Target, probable 2-phosphosulfolactate phosphatase: MSDPLSGRKPATVDVVFAPDLVPFADLTEKVVVAIDILRATSTITTALANGAASVTPVLTPAEAFSAAKRQANTLCCGERKGRKVDGFSLGNSPREFTPENIANKHLVTTTTNGTRTIRACLAAKHLLLGSFLNRLAVVKFIQDAKSDVVFVCAGRVGQFCTEDSVFAGACLSFLSSWQLSDAAKTALLLYQHHQADLLTMLKQCDHGRYLVSIDLAEDLDFCAQVDLYPIVPQMIDGRIRQKTIDT

Starting nanobody, numbered sequentially: QVQLVESGGGLVQAGDSLRLSCAASGRTSRIRASGWFRQALGKEREFVAVIYRAAGITYYTDSVKGRFTISRDNAKNTVYLQMNSLKPEDTAVYYCARSTYANIKRNLKPDGYDYWGQGTQVTVSS

All structures and binding effects described here were predicted, and none were measured.

## Candidate 1

The binder received R32I in CDR1 and A55V in CDR2. R32 had hydrogen-bonded to the backbone of target A52, and A55 had rested against target K140. The binder showed a predicted gain in affinity, and both substitutions were kept. I32 met target Q242, while V55 spread across target A137, K140 and F141. Valine plausibly covered this largely nonpolar helical surface better, though neither substitution was tried alone.

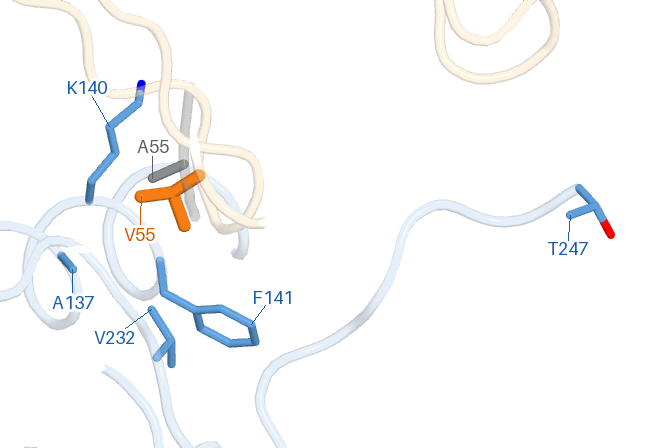
A55V near target A137, K140 and F141, with the old side chain gray, the new one orange and target residues blue. Dashes in these pictures mark polar contacts in a single prediction; some don't hold up in repeat predictions, and the text doesn't count them.

## Candidate 2

Y52V in CDR2 accompanied N103E and I104T in CDR3. Y52 had lain against target P230, N103 against target L228 and Y229, and I104 against L228, with a backbone hydrogen bond. Predicted affinity moved sharply downward from the best design so far. No reliable binding arrangement emerged. Losing an aromatic ring and adding polarity may both have hurt on this hydrophobic loop.

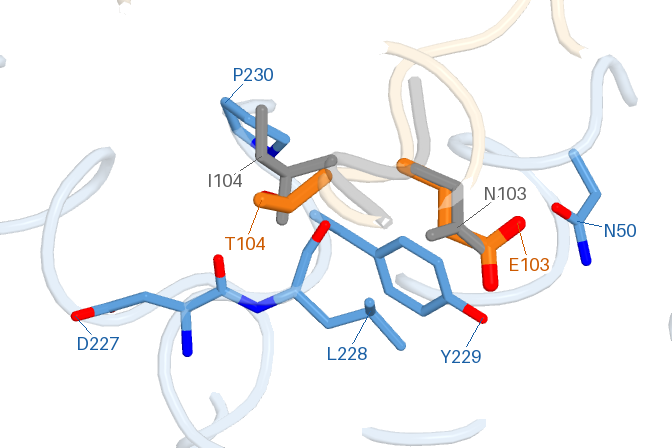
N103E and I104T overlaid on the earlier pose, near target L228, Y229 and P230.

## Candidate 3

Y52D replaced the ring on target P230, and A54S altered a residue that grazed target P230, I231, V232 and Q242. In this variant, the modelled interaction was greatly weakened. The binder could not be placed with confidence, perhaps because a charged aspartate poorly replaces an aromatic face against proline.

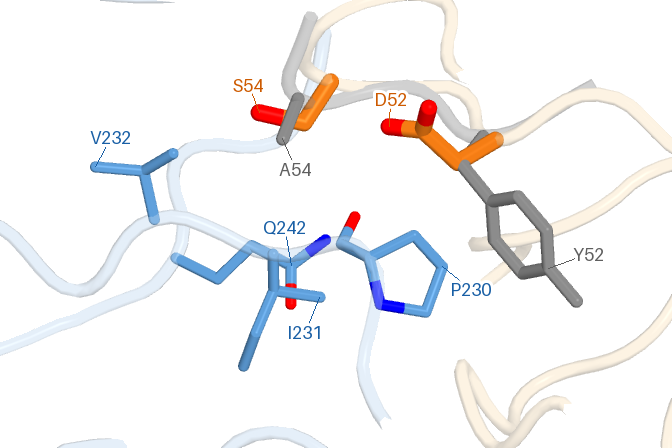
A54S and Y52D near target P230, I231, V232 and Q242.

## Candidate 4

I32M, A54W and Y101L came together. I32 had touched target Q242, A54 had skimmed the target loop around I231, and Y101 had contacted target N50. The predicted complex was far looser than with the best design so far. The binder shifted, bringing M32 to target A120, W54 to target L59, R116, R119 and A120, and L101 near target T28 and A123. Tryptophan may have been too large for the original site.

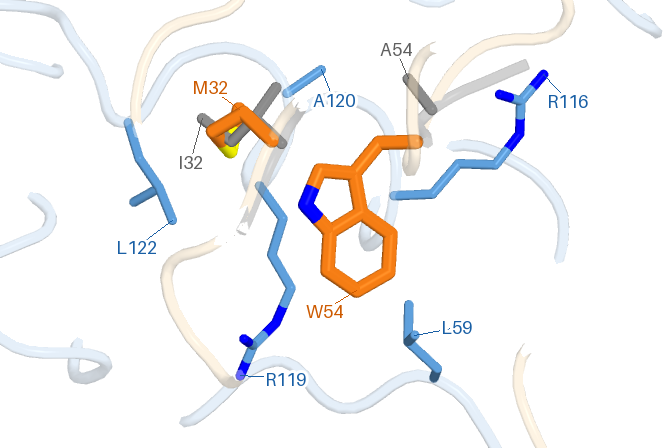
A54W and I32M near target L59, R116, R119 and A120, with the old binder overlaid on the new pose.

## Candidate 5

A54S was combined with I104V and L108R. A54 had only brushed the target, I104 had held target L228, and L108 had no lasting partner. With these in place, the target was predicted to be engaged better, and all three were carried forward.

S54 hydrogen-bonded to the backbone of target V232. V104 retained the backbone bond to L228 and also reached target P230. R108 remained unengaged, and binder K105 lost a hydrogen bond to target Q225. The small serine hydroxyl offered a plausible, though unisolated, source of the gain.

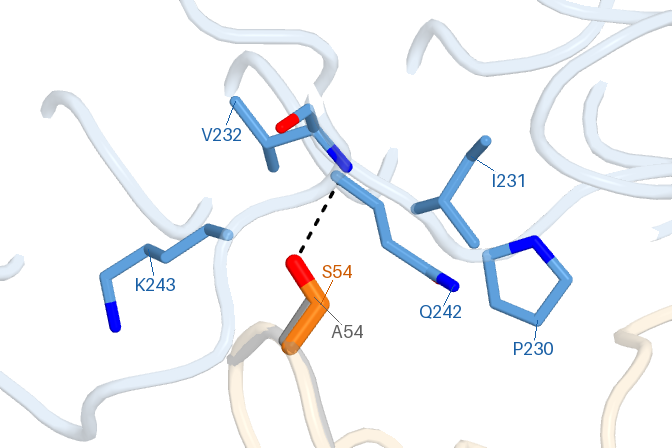
A54S near target P230, I231, V232 and Q242.

## Candidate 6

Y59W and A102L enlarged two binder residues. Y59 had grazed target L136, while A102 had touched target P230 and bonded backbone to backbone with target A49. The modelled complex seemed much more loosely bound.

W59 stayed peripheral. L102 contacted target A49, P230 and I231 but lacked the backbone bond. Despite new hydrogen bonds from binder S54, binder V55 left target K140 and F141, and binder Y101 left target N50. Leucine may have wedged the surfaces apart.

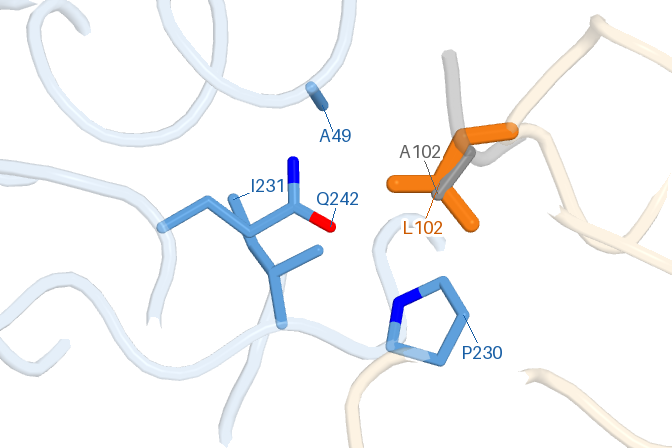
A102L near target A49, P230 and I231.

## Candidate 7

R30T and I57M were next. R30 had touched target A53 and hydrogen-bonded to target G51 and N104, while I57 had covered target L136, A137 and P230. The binder showed approximate parity in predicted affinity, and neither was adopted. T30 only brushed N104, but M57 retained the hydrophobic contacts and added target K140, to which binder V55 gained a backbone hydrogen bond. Gains may have offset losses.

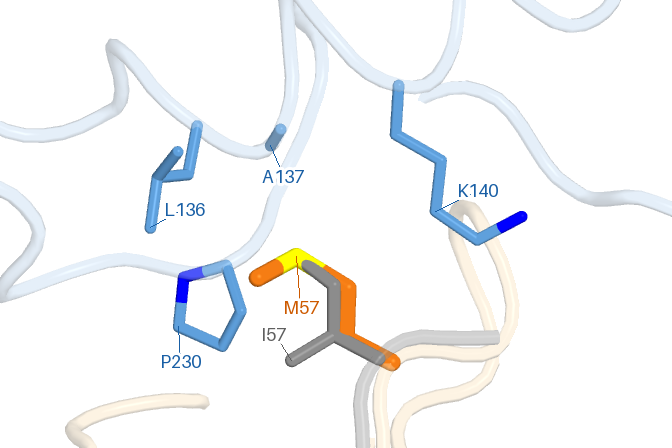
I57M near target L136, A137, K140 and P230.

## Candidate 8

I32L and T100L altered binder residues in light contact, I32 with target A49, I231 and Q242, and T100 with target G51. Computed affinity moved upward, making this the best design so far. L32 grazed target L48, A49 and Q242, and L100 grazed target A49 and G51. Such faint contacts did not explain the improvement.

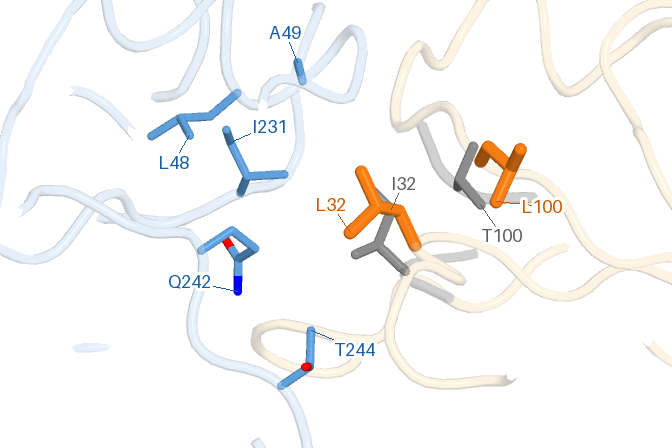
I32L and T100L with target L48, A49, I231 and Q242.

## Candidate 9

S29T changed a residue without a stable partner, and Y52R replaced the ring on target P230. The predicted interaction was severely weakened. No dependable pose was found, suggesting that a long, charged side chain could not stand in for tyrosine.

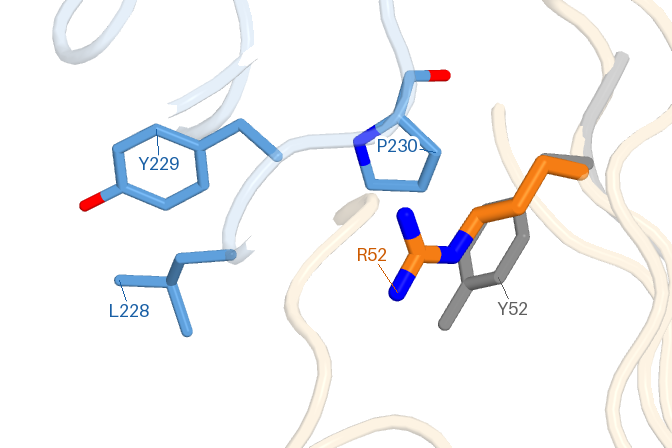
Y52R overlaid on the earlier pose, near target L228, Y229 and P230.

## Candidate 10

N103R, V104I and K109E all fell in CDR3. N103 had contacted target L228 and Y229, V104 had held target L228 and P230, and K109 had no steady partner. The complex was predicted to be much looser than with the best design so far.

I104 preserved valine's contacts and E109 remained free, but R103 and binder K105 both lost L228. Binder R53 left target T244, and binder S54 lost a hydrogen bond to target Q242. Arginine may have unsettled the loop, although the charge reversal could also have contributed.

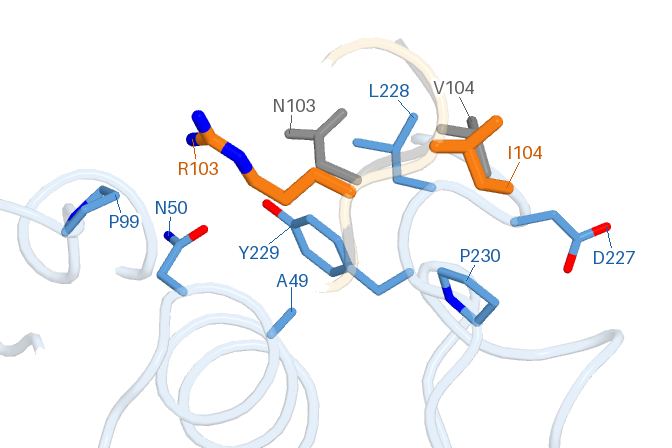
N103R and V104I near target L228, Y229 and P230.

## Candidate 11

Y52S shortened the residue on target P230, and D114Q neutralized one without a regular target contact. The target was predicted to be engaged far worse. The binder's placement became uncertain, suggesting that a hydroxyl without the ring was insufficient at position 52.

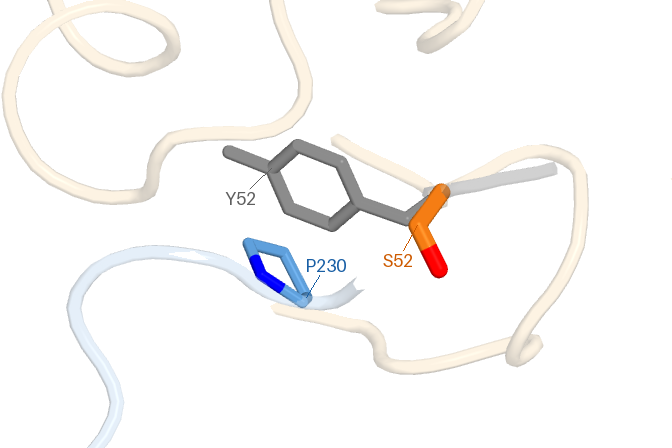
Y52S overlaid on the earlier pose, beside target P230.

## Candidate 12

Y52N, I57L and Y59F all lay in CDR2. Y52 had covered target P230, I57 had spanned target L136, A137, K140 and P230, and Y59 had skimmed target L136 and D227. The computed complex seemed far more loosely bound. No credible pose remained. With the other two substitutions conservative, losing Y52 was the likeliest cause.

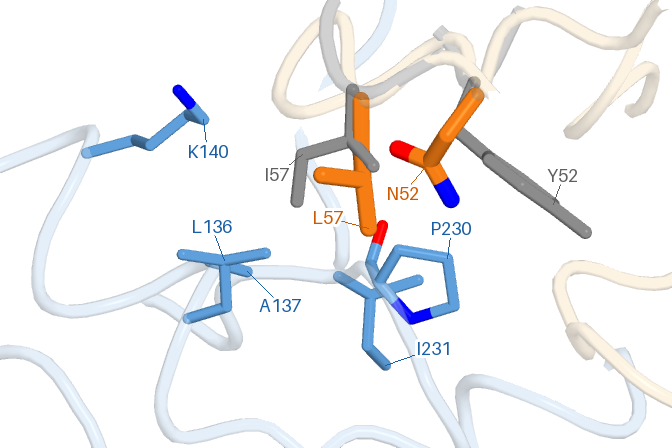
I57L and Y52N overlaid on the earlier pose, near target L136, A137, K140 and P230.

## Candidate 13

R53N and Y101N introduced asparagines where R53 had touched target T244 and Y101 had lain against target N50 and P99. Predicted affinity stayed roughly level, and neither was retained. N53 met target I245, and N101 hydrogen-bonded to the backbone of N50. Binder S54 traded its bonds to target V232 and Q242 for one to the P230 backbone. These polar contacts appeared able to compensate for one another.

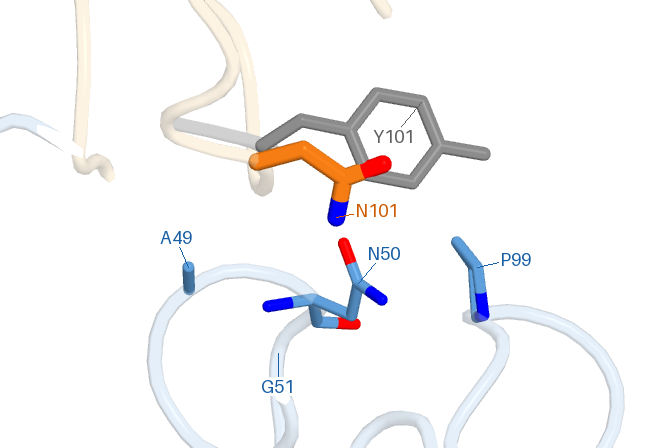
Y101N near target N50 and P99.

## Candidate 14

Y52D was paired with I57L, changing two binder residues that shared target P230, with I57 also reaching target L136, A137 and K140. Modelled affinity moved steeply downward. The binding geometry was again unresolved, consistent with a need for the ring, although leucine's own effect remained unknown.

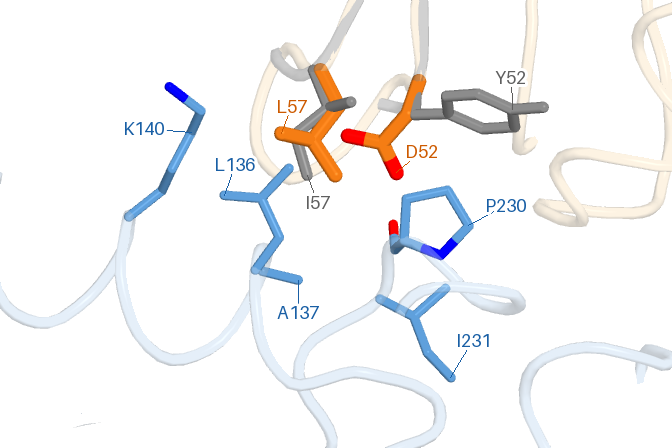
I57L and Y52D overlaid on the earlier pose, near target L136, A137, K140 and P230.

## Candidate 15

Y101L and V104I altered the residues facing target N50 and P99, and target L228 and P230, respectively. The predicted interaction was essentially preserved, and the best design so far stood. Both replacements kept their partners, including the backbone bond to L228. This suggested that neither substitution had driven the losses in candidates 4 and 10.

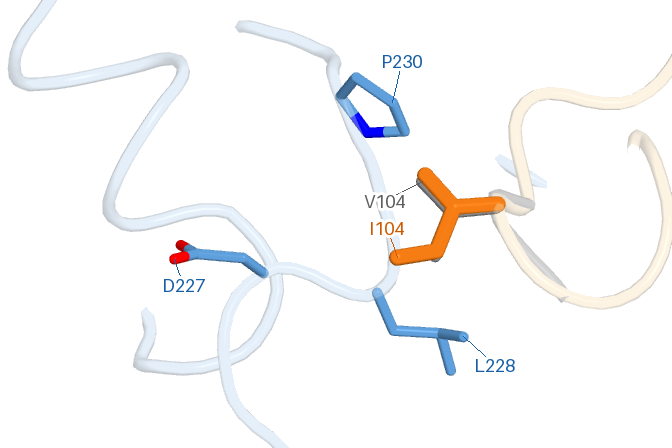
V104I near target D227, L228 and P230.

## Candidate 16

Y101K and N103R placed positive charges where Y101 had met target N50 and P99, and N103 had met target L228 and Y229. The predicted complex was looser than with the best design so far. K101 kept tyrosine's partners, but R103 and binder K105 lost L228, as in candidate 10. The repetition pointed toward arginine without proving it responsible.

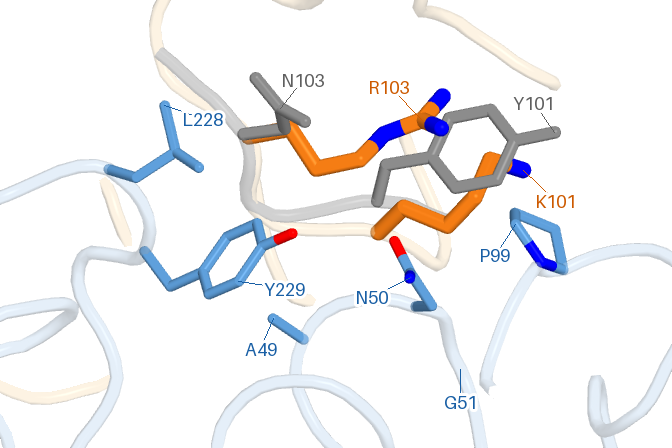
N103R and Y101K near target N50, P99, L228 and Y229.

## Candidate 17

I57S accompanied A102L. I57 had bridged target L136, A137, K140 and P230, and A102 had shared a backbone hydrogen bond with target A49. The target was predicted to be engaged much worse. No trustworthy pose resulted, possibly because serine gave up hydrophobic coverage while leucine crowded the backbone pairing.

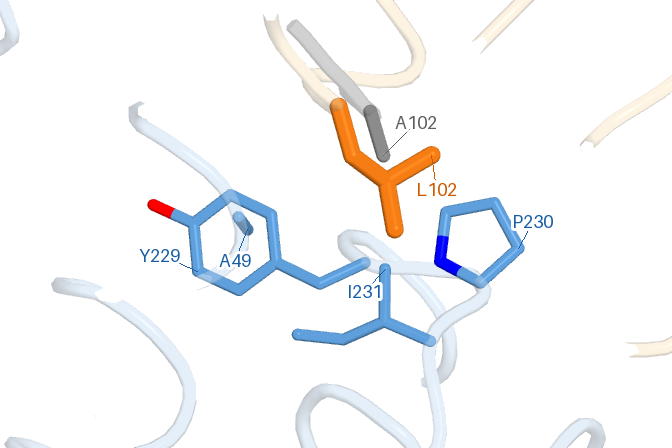
A102L overlaid on the earlier pose, near target A49, P230 and I231.

## What the predictions favored

The overall best was candidate 8, carrying R32L, A54S, A55V, T100L, I104V and L108R. Its interface was confidently modelled, and its predicted binding was far better than that of the starting nanobody.

Final sequence: QVQLVESGGGLVQAGDSLRLSCAASGRTSRILASGWFRQALGKEREFVAVIYRSVGITYYTDSVKGRFTISRDNAKNTVYLQMNSLKPEDTAVYYCARSLYANVKRNRKPDGYDYWGQGTQVTVSS

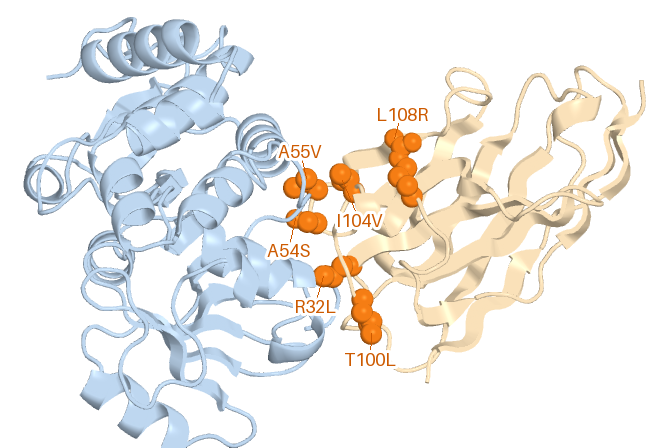
The final complex, with the target pale blue, the binder pale orange and side chains differing from the start as orange spheres.

The predictions favored a binder that surrounded target L228 to P230. Binder Y52 supplied a ring against P230, and every candidate replacing it lost a reliable pose, though it was never changed alone. Valine or isoleucine at binder position 104 held L228 alongside N103 and K105. Small residues suited binder positions 102 and 54, where alanine paired with the backbone of target A49 and serine bonded to target V232 and Q242. Valine at binder position 55 and isoleucine or methionine at 57 covered the target helix from L136 to F141.

Binder positions 30, 53 and 101 appeared more tolerant. The predictions argued against removing the ring at 52, adding bulk at 54 or 102, or placing a charge at 103.